# Reshaping a minibinder against a gamma-butyrobetaine hydroxylase-like domain

Our target was a gamma-butyrobetaine hydroxylase-like N-terminal domain-containing protein from the Bacteroidota/Chlorobiota group, or possibly one domain of it. The site lay mainly along a strand near its N-terminus and a later stretch of strands and loops.

The target sequence: MQPRSIRKISPLEIEIEWNDAHRSRFTLKQLRHICPCAGCQGEDILLHHVPPAQKTNSPEQYNLNEINQVGSYAVQITWGDGHNAGIYTWNYLSDNCSCEVCSSKRSELNFKN

The starting minibinder, 91 residues long: QSLKELRKEKLKKMFGSEEEAVKLMIKNGYSKKEAEEKIEEFYEEFVEREDDEPKSVSFHINEDGGVMLWAMSKNGNILMRNFPPKKKENQ

Co-folded model of the target and the binder:
């Protein structure tokens, strides 16, 4: 799945149009909370999971300052607090989208019933 | 003439590496006419979707050697279009 556009549809929300024409919407708060980097999600070291640091310092952490392309498969987001360690793949964004089309694609593996 | 045409002309001026992108698409099996038409369609789609002024336009070379066009408006909206290779060179 690949995007065709990424648009700011409000001060707090972005929309991704995918190549099959469906659209995913994310709040900036949601995007910040799902940041995939090791610092935000924690990491496994020698079979131990190191939990993420909990940092709720300022509202700027939810400001989207920049989106940069990473290869043909992802974007990097730079947040207002300077955090930019997350690489959001298109699959990762789709996996975290609750829209009916994205949910149906996940359900192909086991279940919608 | 029109505001859309003026914005399209500005995009074209901003795309300093357009000729390089066309050359890569030709290497990848697109005719010169087809490559130029695809890039023109990209400009037209951007101005049709965006009332805002263009901020930047560029291309990237994908791992498969394809060309991806990337354009951003001043308000931060992004349009992306991918042009994969049509054929491989003989080995």

Every structure and outcome here came from a structure prediction model, so real binding may differ. Each variant was made from the best design so far, which I'll call the template, and every substitution was in the binder.

## Ile78→Leu

Let's begin on the binder's third strand, where Ile78→Leu came out behind in the prediction. Both residues packed against target Ile6 and shared a backbone hydrogen bond with it, but only isoleucine reached target Ile67. Losing that hydrophobic contact with nothing in return probably explained the setback.

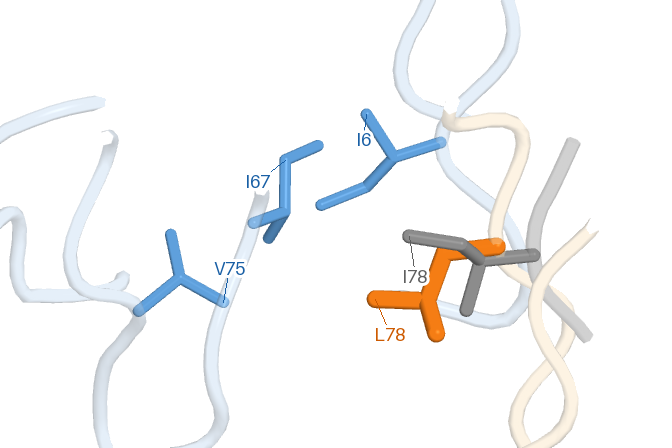
Ile78→Leu, with the old side chain gray, the new one orange, and target Ile6, Ile67 and Val75 blue. These views use one predicted model apiece and draw its polar contacts as dashes; the text counts only contacts that most of the models share.

## Glu45→Asp, Arg49→Ile and Asn77→Trp

Together, Glu45→Asp, Arg49→Ile and Asn77→Trp were predicted to boost binding, and this variant became the template. On the third strand, Asn77 had rested against target Arg7 and hydrogen-bonded to the backbone of target Lys8. Tryptophan spread its broad ring over target Lys8, Ser10 and Pro11. In the third helix, position 45 lost a faint contact with target Arg4. Position 49 gave up hydrogen bonds to target Ser5 and Arg7 and a salt bridge to target Glu17, and now just grazed target Lys8.

Notice that the whole binder shifted, too. Its Ile78 and Met80 lost their backbone bonds to target Ile6 and Arg4, while its Glu63, Met68 and Trp70 gained packing against target Ser72, Pro3 and Ile67, respectively. The tryptophan may have helped, but no variant isolated it.

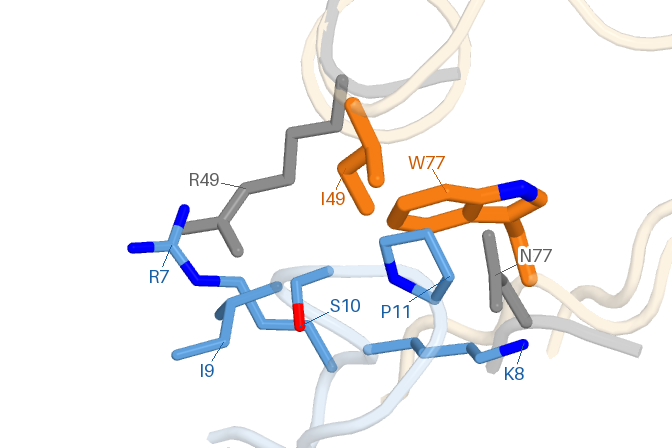
Asn77→Trp and Arg49→Ile beside target Arg7 through Pro11, with the old binder laid onto the new pose.

## Glu63→Asn, Met80→Leu and Arg81→Gln

With Glu63→Asn, Met80→Leu and Arg81→Gln, predicted affinity decreased sharply. In a binder loop, Asn63 added a hydrogen bond to target Ser72. On the third strand, Leu80 kept methionine's backbone bond, now to target Ile6, but lost target Pro3, and Gln81 lost arginine's hydrogen bond and packing with target Ser5. The strand's losses plausibly outweighed the loop's gain.

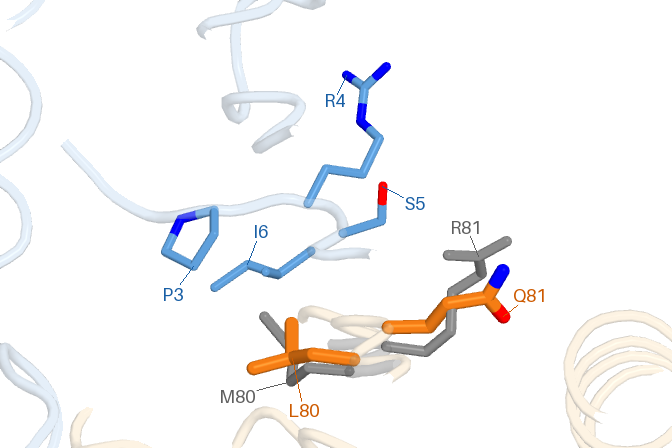
Met80→Leu and Arg81→Gln beside target Pro3 through Ile6.

## Ile49→Arg

The reversal Ile49→Arg came out ahead in the prediction and was carried forward. Isoleucine had brushed target Lys8, whereas arginine sat near target Arg7, another positive charge. Those contacts did not explain the gain, although the result suggested that isoleucine had not driven the earlier improvement.

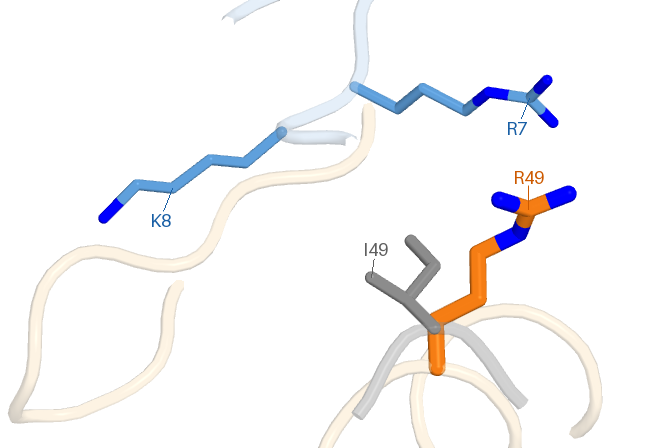
Ile49→Arg near target Arg7 and Lys8.

## His60→Glu, Met80→Ala and Asn82→Gly

The variant carrying His60→Glu, Met80→Ala and Asn82→Gly was much less likely to bind, by the model. On the first strand, Glu60 still met target Gln69 but lost histidine's hold on target Gly71. Ala80 and Gly82 preserved the backbone pairing, yet shed contacts with target Pro3 and Ser5 and packing against target Arg4. New contacts elsewhere did not compensate. Backbone pairing alone was apparently not enough.

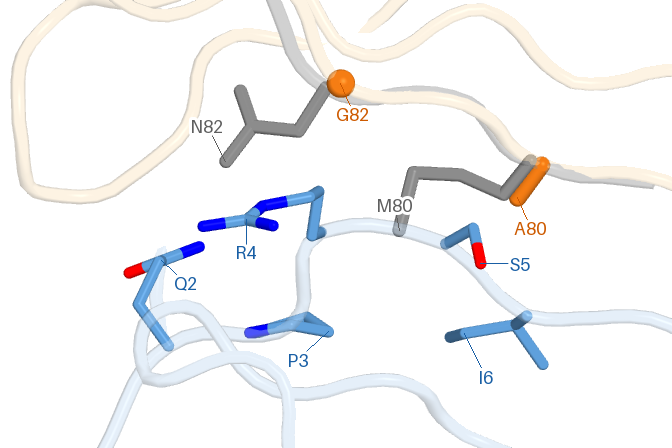
Met80→Ala and Asn82→Gly alongside target Gln2 through Ile6.

## Glu63→Arg, Met80→Arg and Arg81→Val

Next came Glu63→Arg, Met80→Arg and Arg81→Val, which were predicted to diminish binding greatly. In the template, Glu63 had met target Ser72, and Met80 had lain across target Pro3, Ser5 and Ile6. The variant could not be placed reliably, so I can only suggest that a charge at 80 suited that largely nonpolar patch poorly.

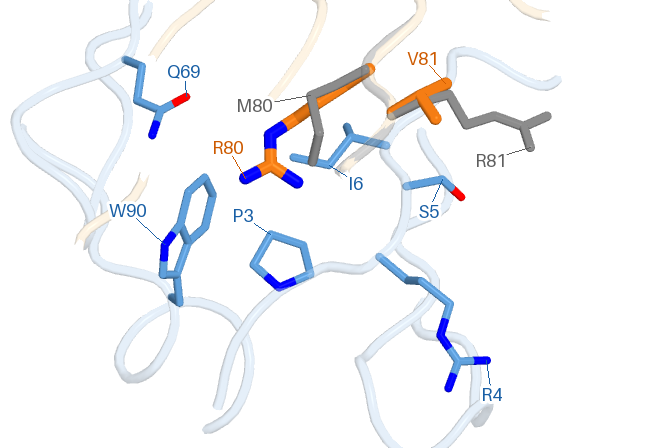
Met80→Arg and Arg81→Val laid onto the template's pose, with target Pro3 through Ile6, Gln69 and Trp90.

## Asp45→Glu

Asp45→Glu left predicted affinity about the same, so aspartate stayed. It had made no lasting contact, while the longer glutamate reached target Arg7 to form a salt bridge. Such pairs often contribute little when water competes for both charges, which may have applied here.

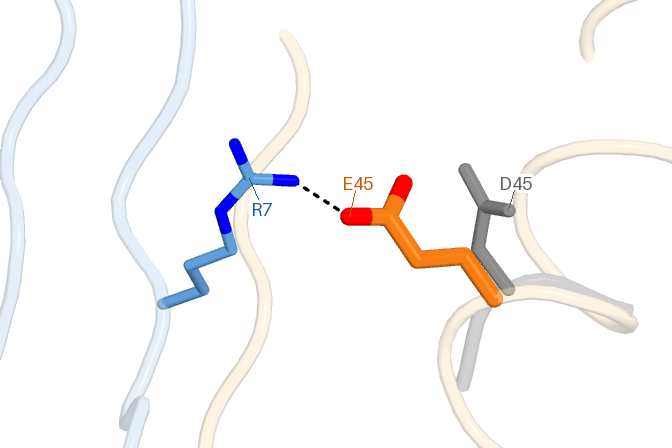
Asp45→Glu with target Arg7.

## Ile78→Leu

On the current template, Ile78→Leu came out about level in the prediction and was not kept. Both residues shared a backbone bond with target Lys8. Leucine again lost target Ile67, but this time picked up target Ile6, Arg7 and Leu64. In the shifted pose, the same substitution seemed to make an even trade.

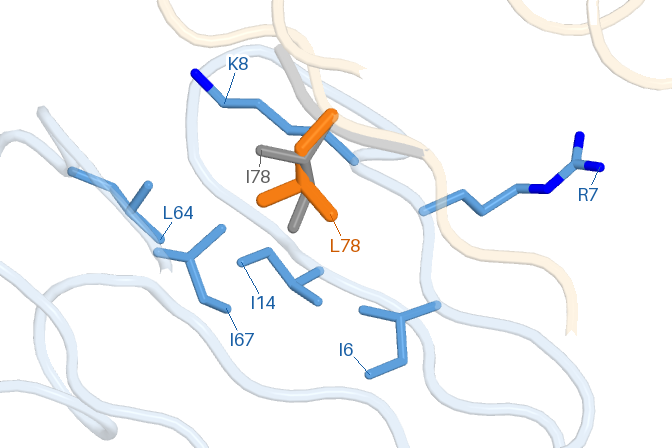
Ile78→Leu among target Ile6, Arg7, Lys8, Ile14, Leu64 and Ile67.

## Glu44→Asp

Predicted affinity was essentially unchanged by Glu44→Asp, and the template stood. Neither side chain made steady contact with the target from the third helix, and the charge was conserved, so there was presumably little to gain or lose.

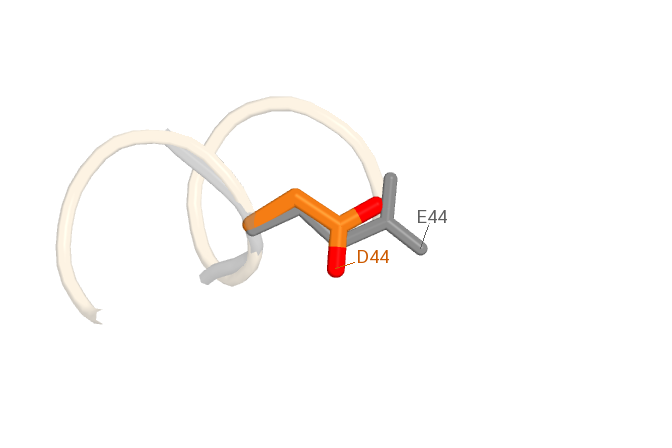
Glu44→Asp, with no target residue close enough to draw.

## His60→Asp, Leu79→Phe and Asn82→Tyr

His60→Asp, Leu79→Phe and Asn82→Tyr together came out far behind in the prediction. His60 and Asn82 had hydrogen-bonded to the backbone of target Gly71 and Pro3, respectively, and Leu79 had leaned on target Arg7. No trustworthy pose emerged for the variant. Those bonds may have been lost, or the aromatic rings may have crowded the paired strands.

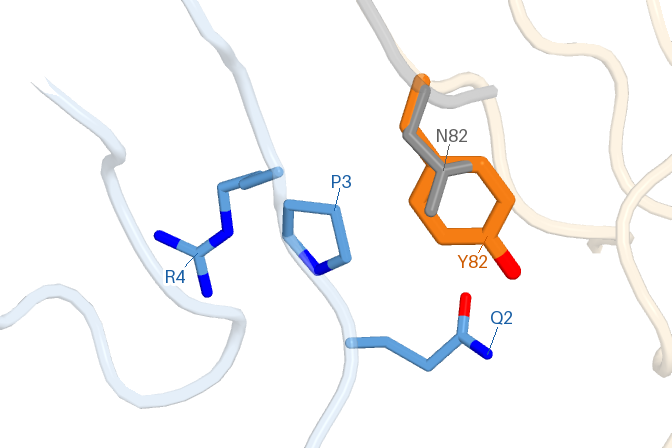
Asn82→Tyr laid onto the template's pose, beside target Gln2, Pro3 and Arg4.

## Asn62→Thr, Met80→Glu and Asn82→His

For Asn62→Thr, Met80→Glu and Asn82→His, predicted affinity was far lower. Asn62, on the first strand, had hydrogen-bonded to target Gln69, while Met80 and Asn82 had covered target Pro3 through Ile6. The new arrangement was uncertain, but the substitutions could have disturbed both halves of the site at once.

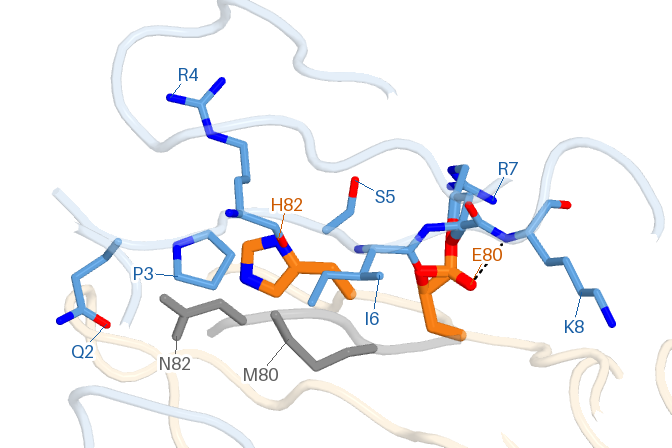
Met80→Glu and Asn82→His with target Gln2 through Lys8.

## Arg49→Lys, Ile78→Tyr and Asn82→Val

By the model, Arg49→Lys, Ile78→Tyr and Asn82→Val made binding much less likely. There was no dependable pose to inspect. Lysine conserved the charge at 49, but tyrosine may have been too bulky where Ile78 had met target Ile67, and valine lacked the amide with which Asn82 had bonded to target Pro3.

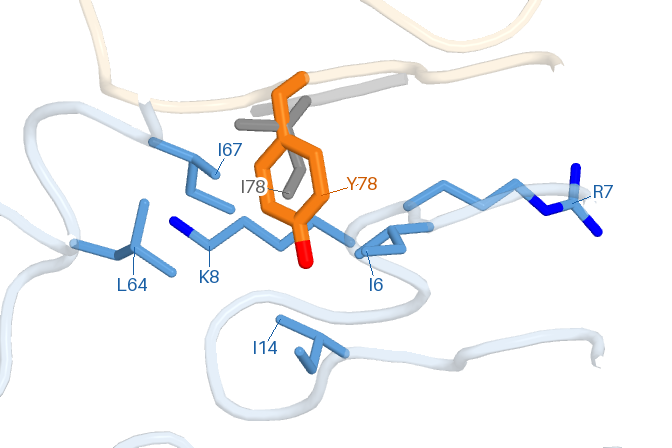
Ile78→Tyr with target Ile6, Arg7, Lys8, Ile14, Leu64 and Ile67.

## Lys55→Met

The single substitution Lys55→Met was predicted to diminish binding severely. From the first strand, lysine had hydrogen-bonded to the backbone of target Asn65 and formed a salt bridge with target Glu66. Methionine, similar in size but uncharged, held no steady contact. Here we had an isolated change, and it pointed to lysine's charged tip as the likely contributor.

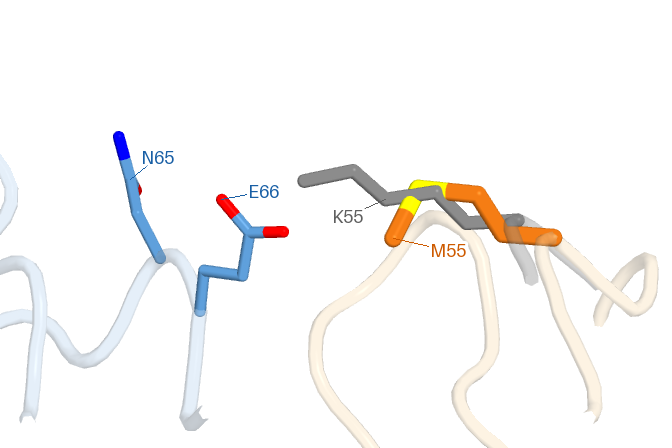
Lys55→Met beside target Asn65 and Glu66.

## Arg49→Tyr

With Arg49→Tyr, predicted affinity held roughly steady, and arginine remained. Tyrosine removed the positive charge near target Arg7 but only skimmed target Arg7 and Lys8. A charge at 49 therefore seemed dispensable, and the contacts still left isoleucine's poorer showing unexplained.

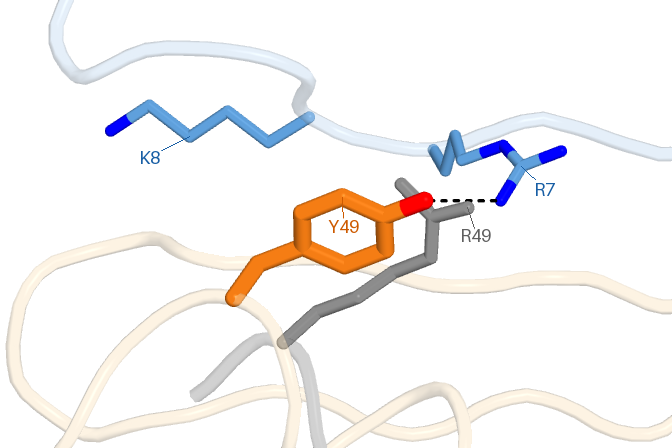
Arg49→Tyr near target Arg7 and Lys8.

## Asn62→Gly, Trp77→Asn and Met80→Asn

Combining Asn62→Gly, Trp77→Asn and Met80→Asn decreased predicted affinity steeply. Asn62 had bonded to target Gln69, Trp77 had covered target Lys8 through Pro11, and Met80 had covered target Pro3, Ser5 and Ile6. The model found no convincing placement for the variant, perhaps because smaller side chains removed packing at both ends of the target's strand.

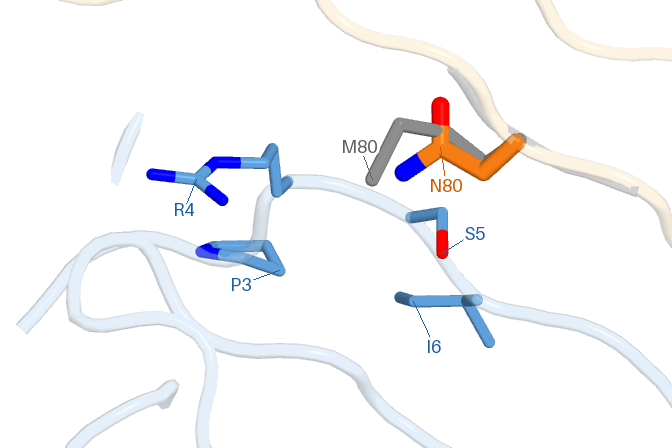
Met80→Asn laid onto the template's pose, with target Pro3 through Ile6.

## Glu50→Ala, Glu63→Asp and Ile78→Leu

With Glu50→Ala, Glu63→Asp and Ile78→Leu, predicted affinity increased, giving us a new template. Loop position 50 had no stable contact before or after. Asp63 kept glutamate's contacts with target Ser72 and added a hydrogen bond to it. Leu78 exchanged target Ile67 for the hydrophobic group of target Ile6, Ile14 and Leu64, while binder Met72 also lost target Ile67. Since leucine alone had been neutral on this template, the gain probably required at least one of its companions.

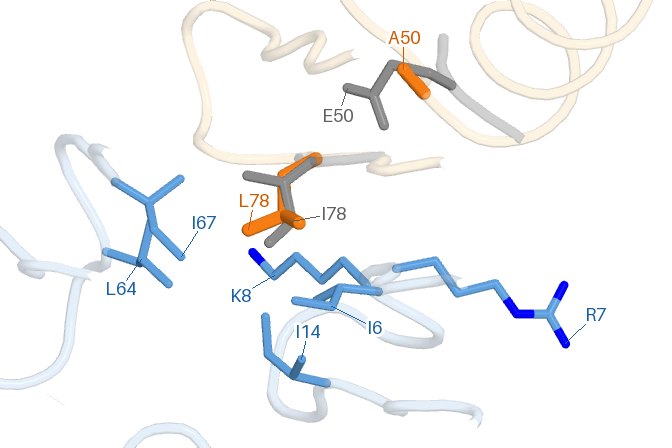
Ile78→Leu and Glu50→Ala, with target Ile6, Arg7, Lys8, Ile14, Leu64 and Ile67.

## Trp70→Phe, Leu78→Ile and Leu79→Arg

Trp70→Phe, Leu78→Ile and Leu79→Arg put the variant far behind in the prediction. On the second strand, Trp70 had packed against target Ile67, Gln69 and Val75 and hydrogen-bonded to that glutamine. Phenylalanine lacked the ring nitrogen for such a bond, and Arg79 put a positive charge where leucine had touched target Arg7. Either could have hurt, but without a reliable pose this remained conjecture.

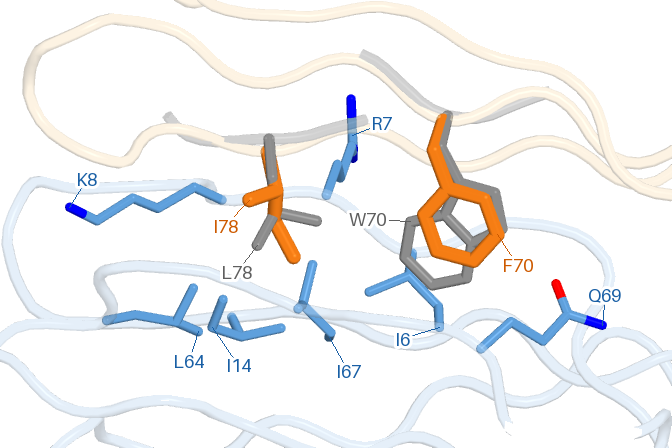
Leu78→Ile and Trp70→Phe laid onto the template's pose, with target residues including Ile6, Leu64, Ile67 and Gln69.

## What this target wanted from a binder

The best design overall came from the Glu50→Ala, Glu63→Asp and Ile78→Leu variant, which also inherited Glu45→Asp and Asn77→Trp. It came out far ahead of the start in the prediction, with a confidently modelled interface.

Its sequence: QSLKELRKEKLKKMFGSEEEAVKLMIKNGYSKKEAEEKIEEFYEDFVERADDEPKSVSFHINDDGGVMLWAMSKNGWLLMRNFPPKKKENQ

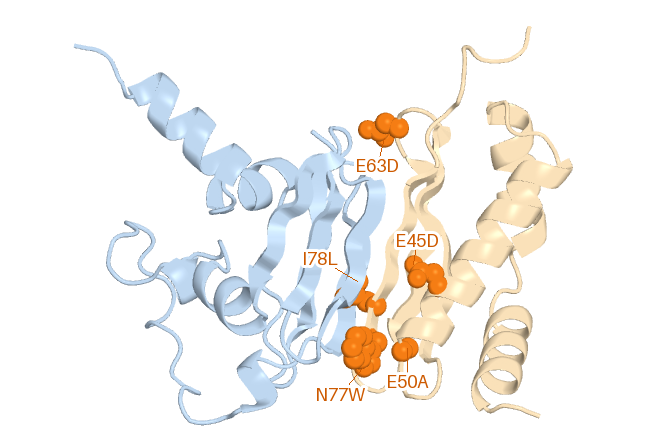
The final complex, with the target pale blue, the binder pale orange, and side chains that differ from the start as orange spheres.

So what should you take away? The predictions favored a binder strand paired with the target's N-terminal strand, with binder positions 78, 80 and 82 making backbone bonds to target Lys8, Ile6 and Arg4. Along it, they favored a broad aromatic at 77, an aliphatic residue at 78, leucine at 79, a long nonpolar methionine at 80 and asparagine's small amide at 82.

Across the rest of the site, they favored lysine at 55, which in the final design retained its bond to target Asn65. Binder Trp70 supplied aromatic packing, Met72 lay against target Leu64 through Glu66, and the polar His60, Asn62 and Asp63 hydrogen-bonded to target Gly71, Gln69 and Ser72.

The clearest thing to avoid was exchanging Lys55 for a nonpolar residue. The predictions also went strongly against every variant replacing binder Met80 or Asn82, although these always carried other substitutions. The swaps between acids at 44 and 45 made little difference, even when one added a salt bridge. And as position 78 showed us, a side chain's predicted value depended on the template around it.